# Mutating a nanobody against a Sphingomonas JAB domain-containing protein

Target, a JAB domain-containing protein from Sphingomonas: MSFQRANFPVTLKGKDAARAFLAPSVIGDRSGGWWVAHVDEQVRCIHLARYPSEPMGADDALPAGAILGDAVRLGSAGLVLASPSSSQSELATRGRLTRELARVAESVDVTVVDHLLFTGGHCVSLRGVGLL

Starting nanobody, numbered sequentially rather than by an antibody scheme: QVQLVESGGGLVQPRGSLRLSCAASGFISDIVVMSWYRQAPGKEREMVSTIVMKNDKTNYSDSVKGRFTISRDNAKNTVYLHMNSLKPEDTAVYYCNAASYSSSPWGQGTQVTVSS

This is the structural model for those sequences.
Amino acid sequence: MSFQRANFPVTLKGKDAARAFLAPSVIGDRSGGWWVAHVDEQVRCIHLARYPSEPMGADDALPAGAILGDAVRLGSAGLVLASPSSSQSELATRGRLTRELARVAESVDVTVVDHLLFTGGHCVSLRGVGLL
Amino acid sequence: QVQLVESGGGLVQPRGSLRLSCAASGFISDIVVMSWYRQAPGKEREMVSTIVMKNDKTNYSDSVKGRFTISRDNAKNTVYLHMNSLKPEDTAVYYCNAASYSSSPWGQGTQVTVSS
């Protein structure tokens, strides 16, 4: 049966490593939630979690409290986010929400490393396109 | 689970001062970070200031550094935003947000208007 954690956590340095690690979770998730890889100072994944979206007025919101609460509990140094996207119109909104999370995360000494959007067989790095 | 009520907004002259309050109730032990945001008409909301409940570490946006101060009163479960040297550009609805383990609730907002 399922046993113990691997002794060598997966390292998520760079878009390609993060995509390979996160794609199975995001693509397989029909509920459309936000996936977060919590990483240490060497960008090694220490925990992978899914967070549902929070409805909020005209804008959907990241569940920042749940994410940051877990980050504090786990001692995360960084966060690598991943989510599905149905259209390119979501890029600007996802960029804004991710920047808001990043500003609050600085308060608890946590760095948002990147946010990968998975759309139509493609993966877009929000940091890579200058939205973070 | 966590409820937030803002107060203290109003009309103020330029270079004036104002203090906003955000009172928290419910499962307040779950709160990790309290934040003030603001939103002017036709603009995106923006973070103004944050305070970490565990150690009172604060952060400020560049637009308010040196003019605004966030603080809290643990006995009253209240976070304050002390706004000094107010400018017409500070006119907005100010919102309090709690990043807590179970939710990220927002208050109803309080209007601050700095006359031109």
């Amino acid at each position: 049966m399922s046993f113990q954690r691997a002794n060598f956590p997966v390292t998520l340095k760079g878009k390609d490593a993060a995509r390979a690690f996160l794609a199975p979770s995001v693509i397989g998730d029909r509920s459309g939630g936000w996936w977060v890889a919590h990483v240490d100072e060497q960008v090694r994944c220490i925990h992978l979690a899914r967070y549902p979206s929070e409805p909020m007025g005209a804008d959907d919101a990241l569940p920042a409290g749940a994410i940051l609460g877990d980050a504090v509990r786990l001692g995360s140094a960084g966060l690598v986010l991943a989510s599905p996207s149905s259209s390119q119109s979501e890029l600007a909104t996802r960029g804004r929400l991710t920047r808001e999370l990043a500003r609050v995360a600085e308060s608890v000494d946590v760095t948002v490393v990147d946010h990968l959007l998975f759309t139509g067989g493609h993966c877009v790095s929000l940091r890579g396109v200058g939205l973070l | 689970q966590v409820q937030l009520v803002e107060s203290g907004g109003g009309l103020v002259q330029p270079r004036g001062s104002l203090r906003l309050s955000c009172a928290a109730s419910g499962f307040i032990s779950d709160i990790v970070v309290m934040s003030w945001y603001r939103q002017a008409p036709g603009k995106e909301r923006e973070m103004v200031s944050t305070i970490v409940m565990k150690n009172d570490k604060t952060n400020y946006s560049d637009s308010v550094k040196g003019r605004f101060t966030i603080s809290r009163d643990n006995a009253k479960n209240t976070v304050y935003l002390h706004m000094n040297s107010l400018k017409p550009e500070d006119t907005a609805v100010y919102y309090c947000n709690a990043a807590s383990y179970s939710s990220s609730p927002w208050g109803q907002g309080t209007q601050v208007t700095v006359s031109s």

All structures and outcomes are computed, not measured, with each effect judged by comparing predicted interfaces.

## Trial 1: Y101->R + S103->T + S104->R

Q: How do these CDR3 mutations compare with the starting design, the first reference?

A: They are predicted to be damaging. In the reference, Y101 rests against target G69, S103 grazes target E54, and S104 hydrogen-bonds to the backbone of target G65. The variant cannot be placed reliably, so its contacts are unknown.

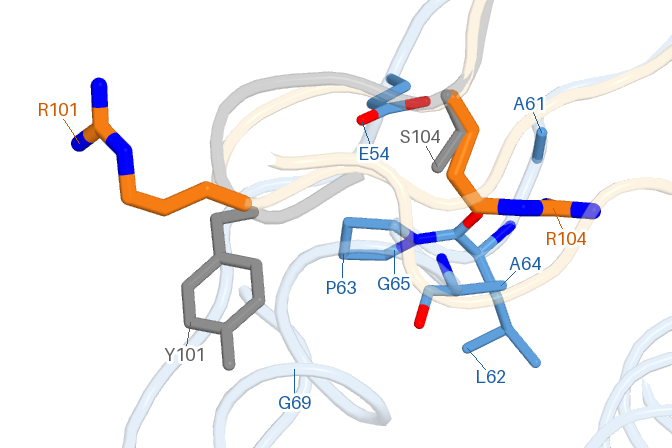
Y101->R + S104->R overlaid on the reference pose near target E54, G65 and G69, with old side chains gray, new ones orange and target residues blue. Each close-up shows one of several predicted models, with close polar atoms joined by dashes; the discussion ignores those that don't recur across predictions.

## Trial 2: S100->W + Y101->L + S104->K

Q: What happens when both of these CDR3 serines grow and the tyrosine becomes leucine?

A: The variant underperforms in silico, and its position is uncertain. S100 originally makes a backbone-to-backbone hydrogen bond with target A66. Lysine may be too long to replace S104's close contact with the target backbone.

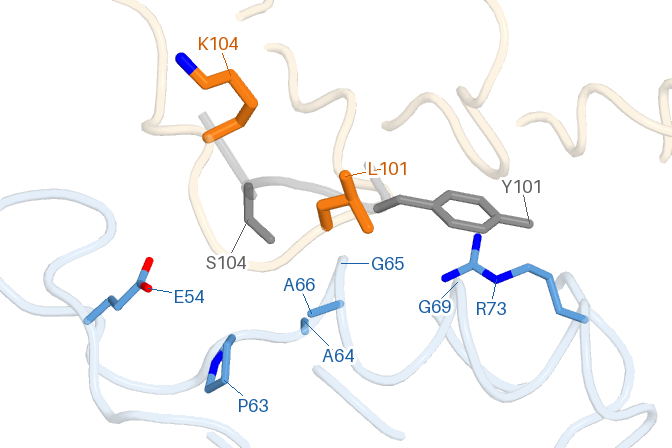
Y101->L + S104->K near target E54, G65 and G69.

## Trial 3: S35->G + V52->I + S103->V

Q: What if mutations are spread over all three CDRs?

A: The design is predicted to bind worse. S35 and S103 lie at the fringe of the interface, while V52 nestles against target S107 and V108. Isoleucine might crowd that helix, but no dependable model shows it.

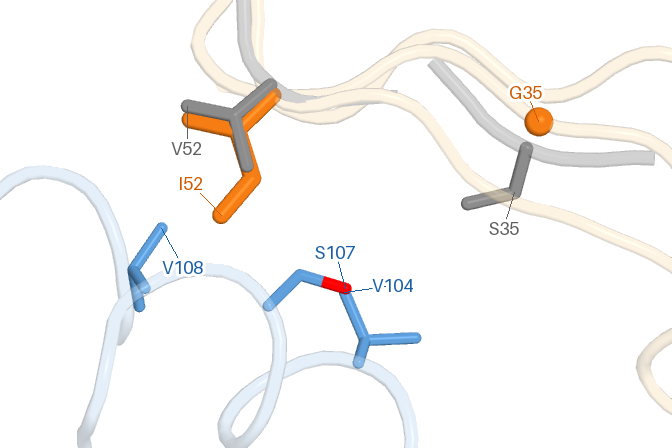
V52->I + S35->G overlaid on the reference pose near target V104, S107 and V108.

## Trial 4: S100->R + S103->N + S104->N

Q: How do an arginine and two asparagines fare in CDR3?

A: They are predicted to be advantageous and become the reference. R100 keeps the backbone bond to target A66, and N103 still only grazes target E54. N104 retains the bond to target G65, adds one to E54 and lies against A64. Its amide, longer than serine's hydroxyl, plausibly explains the gain, though it is not tested alone.

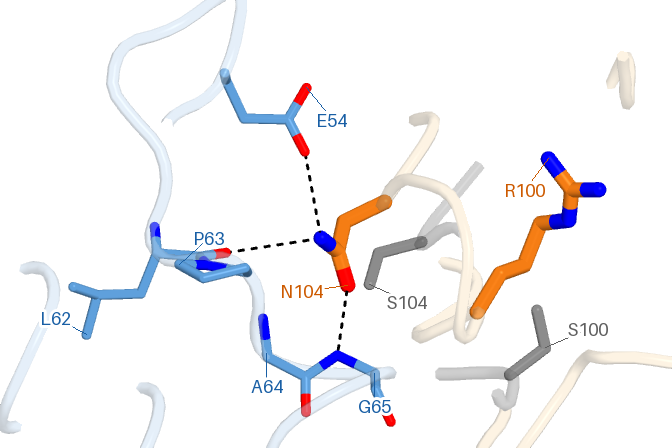
S104->N + S100->R near target E54, A64 and G65.

## Trial 5: N59->Q + N103->R + N104->Y

Q: What follows from enlarging three asparagines?

A: The result is far inferior by the score, with no trustworthy placement. N59 in CDR2 only skims target R103, E106 and S107. A tyrosine at binder position 104 probably cannot reproduce the amide's bonds to target E54 and G65.

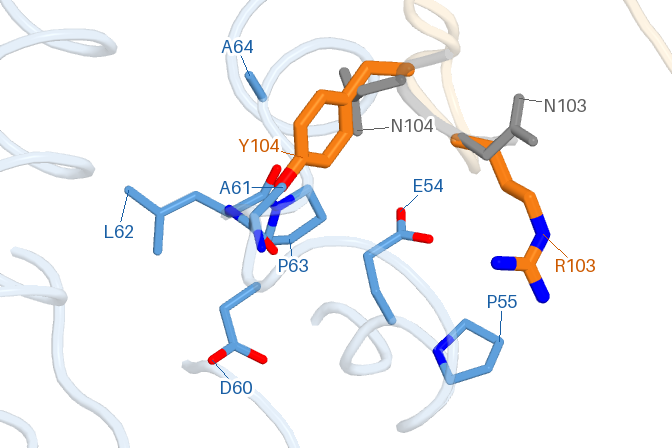
N104->Y + N103->R overlaid on the reference pose near target E54, P63 and A64.

## Trial 6: V32->T + V33->H + N59->A

Q: How does a more polar CDR1 do alongside an alanine in CDR2?

A: It is predicted to destabilize the complex greatly. V32 brushes target G65 and G69, and V33 meets target V104. Polar groups may suit this nonpolar surface poorly, though the variant's contacts are unresolved.

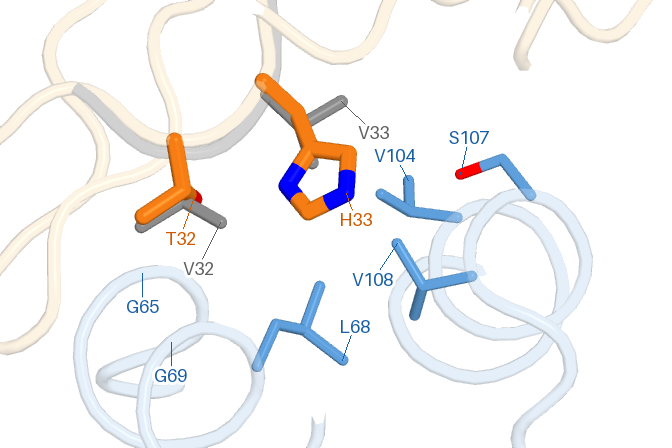
V33->H + V32->T overlaid on the reference pose near target G65, G69 and V104.

## Trial 7: A99->T + Y101->V + N104->V

Q: What do three beta-branched residues do in CDR3?

A: The variant is predicted to bind much worse, and no clear pose emerges. A99 sits near target G65, and in this reference Y101 also hydrogen-bonds to the backbone of target G69. Valine side chains can supply neither that bond nor those of N104.

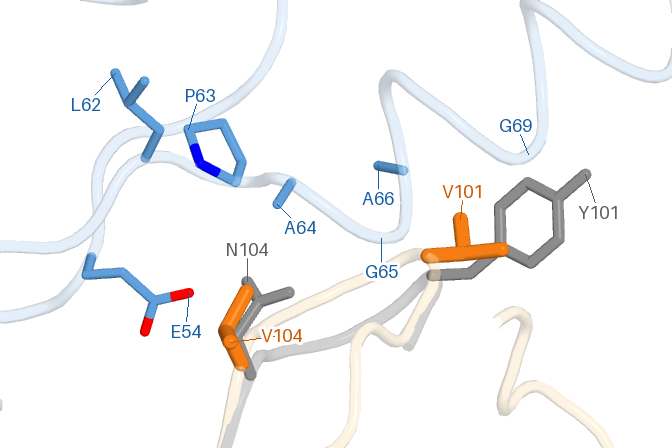
Y101->V + N104->V overlaid on the reference pose near target E54, G65 and G69.

## Trial 8: S35->T + R100->L + Y101->F

Q: What is the effect of a less polar CDR3 with a threonine in CDR1?

A: The design underperforms badly in silico and cannot be positioned with confidence. Phenylalanine lacks the hydroxyl with which Y101 can bond to target G69. The other mutations, at S35 near target V104 and R100 beside target A66, may matter as much.

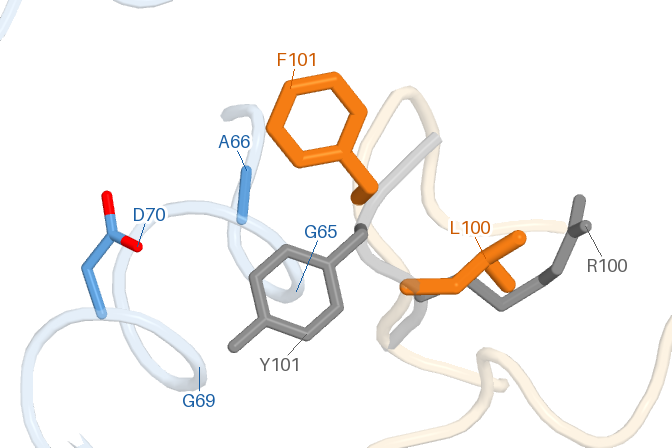
Y101->F + R100->L overlaid on the reference pose near target A66 and G69.

## Trial 9: V33->F + V52->S + N59->H

Q: What if one interface valine grows and another shrinks, with histidine at position 59?

A: The combination is predicted to be severely damaging. Both valines normally lean on the target helix bearing V104, S107 and V108. Serine offers less nonpolar surface and phenylalanine needs more room, but the pose is too uncertain to confirm either explanation.

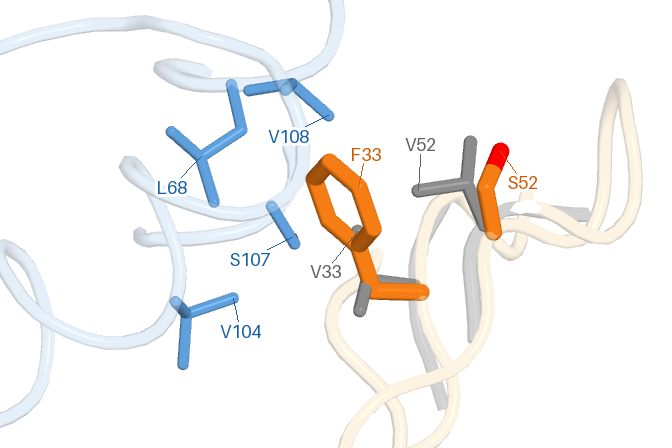
V33->F + V52->S overlaid on the reference pose near target V104, S107 and V108.

## Trial 10: V32->G + V33->F + R100->P

Q: How does that phenylalanine fare with a glycine beside it and a proline in CDR3?

A: The variant is inferior by the score. F33 reaches target L68, V72, V104 and V108, but the nanobody shifts. G32 only skims target V72, and P100, which has no backbone NH, loses the bond to target A66.

Binder T50 and A99 gain contacts with target S107 and G65, respectively. In the framework, Y37 leaves target E100, and E44 loses both target R96 and its salt bridge to target R99. These losses seem to outweigh the new packing.

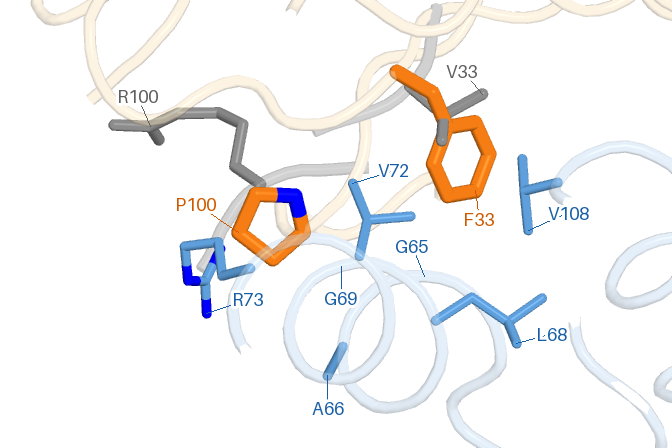
V33->F + R100->P near target A66, L68, V72 and V108, with the old binder overlaid on the new pose.

## Trial 11: V33->I + R100->S + Y101->E

Q: What does a more acidic CDR3 do alongside a larger residue 33?

A: It is predicted to bind much worse, without a reliable pose. Glutamate replaces the ring lying on target G69 and might be repelled by nearby target D70. Isoleucine could also disturb the fit against target V104.

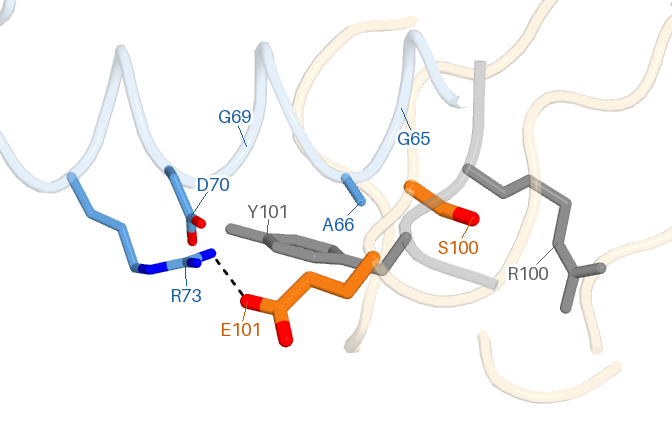
Y101->E + R100->S near target G69, D70 and R73.

## Trial 12: V32->L + R100->S + Y101->R

Q: What if the same serine comes with leucine at position 32 and arginine at 101?

A: The variant outperforms the reference by a wide margin in silico and replaces it. L32 settles against target G65 and L68, where valine made only glancing contact. R101 still covers target G69, without tyrosine's hydrogen bond, and S100 only brushes target G65 and A66.

The gain comes despite lost hydrogen bonds, so leucine's nonpolar packing is a plausible cause, though it is not isolated. R100->S and Y101->R each appear in an earlier losing variant, so their companions evidently matter.

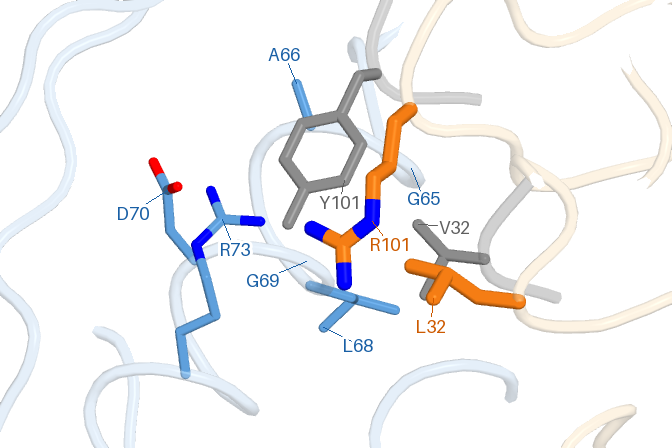
Y101->R + V32->L near target G65, L68 and G69.

## Trial 13: V52->I + A99->V + S100->L

Q: How does added nonpolar bulk in CDR2 and CDR3 fare?

A: It is predicted to destabilize the complex severely. A99 lies close to target A64, G65 and V104, where valine may not fit. The variant's placement is doubtful, so crowding there or at target S107 and V108 remains a guess.

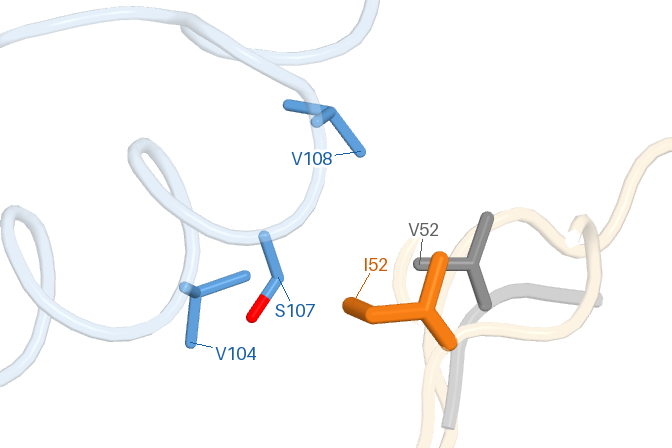
V52->I near target V104, S107 and V108.

## Trial 14: V52->T + A99->V + R101->K

Q: What comes of three fairly conservative mutations?

A: The design is far inferior by the score and has no settled pose. Threonine puts a hydroxyl into V52's contact with target V108, while lysine keeps R101's charge but lacks its flat guanidinium group. A99->V is shared with the previous trial, but is not tested alone.

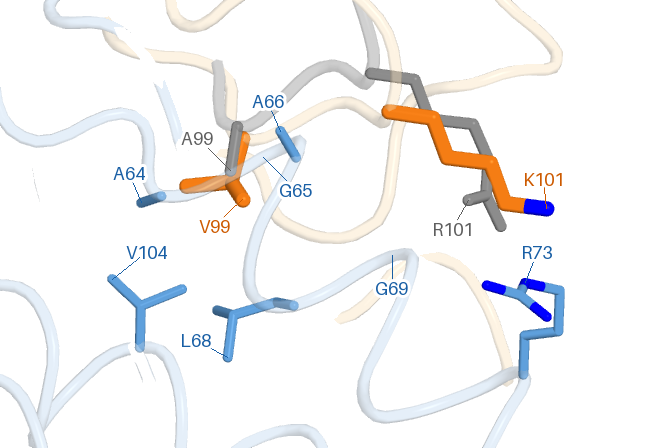
R101->K + A99->V near target G65, G69 and V104.

## Trial 15: S100->L + N103->R + N104->S

Q: What happens when position 104 returns to serine while 100 and 103 grow?

A: The variant is predicted to bind much worse. In the reference, N104 bonds to target E54 and G65 and rests on target P63. Serine at this position bonds only to G65 in the starting design, so it may fall short here too, although the new contacts cannot be read.

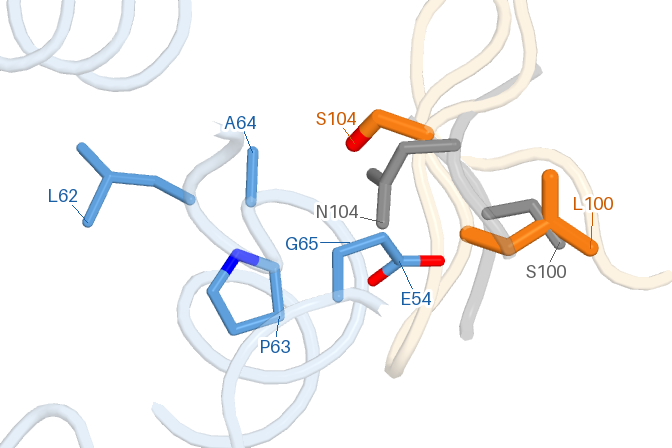
N104->S + S100->L overlaid on the reference pose near target E54, P63 and G65.

## Trial 16: A99->L + S100->D + R101->H

Q: How does rewriting three consecutive CDR3 residues turn out?

A: It underperforms heavily in silico, leaving the pose unclear. Leucine may crowd target G65. Adding aspartate and removing arginine also makes the loop more negative near target D70, which could be unfavorable.

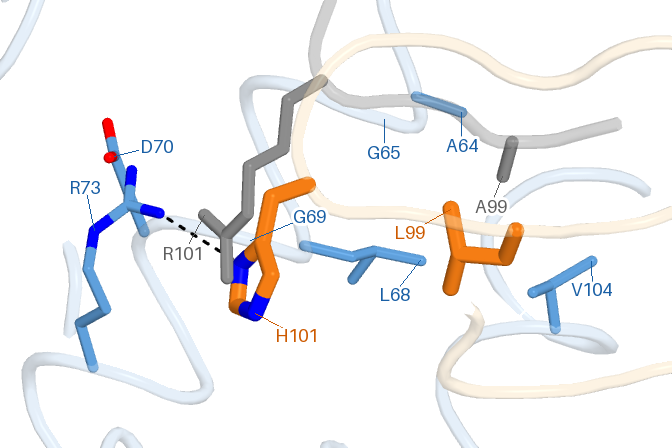
R101->H + A99->L near target G65, G69 and D70.

## Trial 17: I28->T + A99->G + N104->S

Q: What do three smaller side chains do?

A: They are predicted to be highly damaging, and the nanobody cannot be located reliably. I28 in CDR1 has no consistent target contact. Glycine may loosen CDR3, and serine probably gives up N104's bond to target E54.

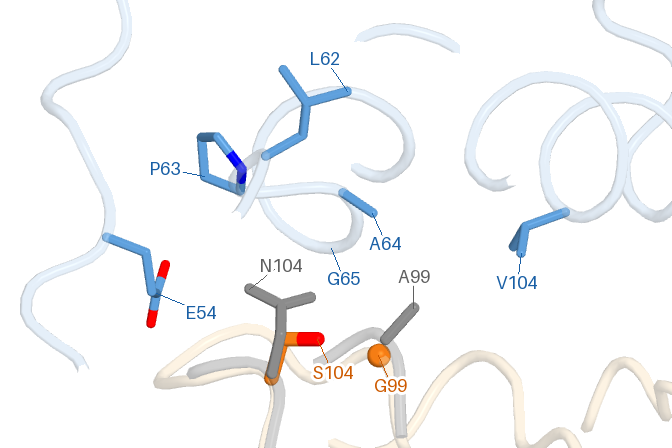
N104->S + A99->G overlaid on the reference pose near target E54, G65 and V104.

## The best design

The best design overall is that of trial 12: QVQLVESGGGLVQPRGSLRLSCAASGFISDILVMSWYRQAPGKEREMVSTIVMKNDKTNYSDSVKGRFTISRDNAKNTVYLHMNSLKPEDTAVYYCNAASRSNNPWGQGTQVTVSS

It differs from the start by V32->L + Y101->R + S103->N + S104->N, with position 100 back to serine. It is predicted to bind much better than the start, though its modelled interface is only moderately confident.

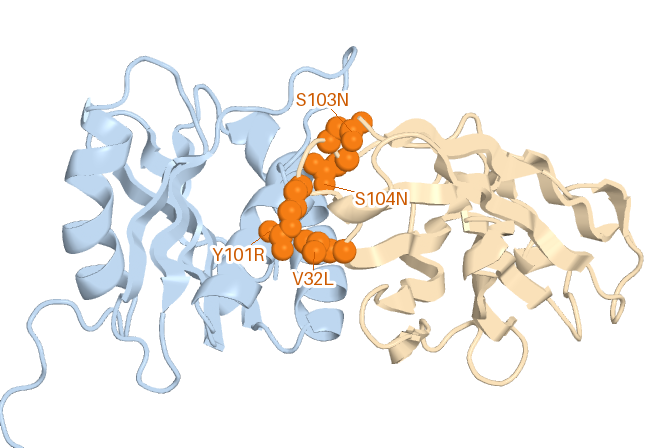
The final complex, with the target pale blue, the binder pale orange and side chains that differ from the start as orange spheres.

## What this target wants from a binder

Along the target helix bearing G65, L68 and G69, the predictions favor leucine at binder position 32 and arginine at 101, with tyrosine also workable at 101. They favor asparagine at binder position 104, whose amide can link target E54 with the G65 backbone.

On the other helix, they favor compact valines at binder positions 33 and 52 against target V104, S107 and V108. Polar T50 and N59 bond to target S107, and positively charged K57 pairs with target D109. The framework, never mutated here, also carries the interface: E44 pairs with target R99, R45 and Y37 meet target E100, and M47 lies against target R103.

The predictions disfavor variants that replace binder V33, V52, A99 or N104, put nonpolar bulk at position 100, add acidic residues to CDR3, or trade framework contacts for local packing. Because the mutations always come in threes, these warnings apply most firmly to the combinations tried.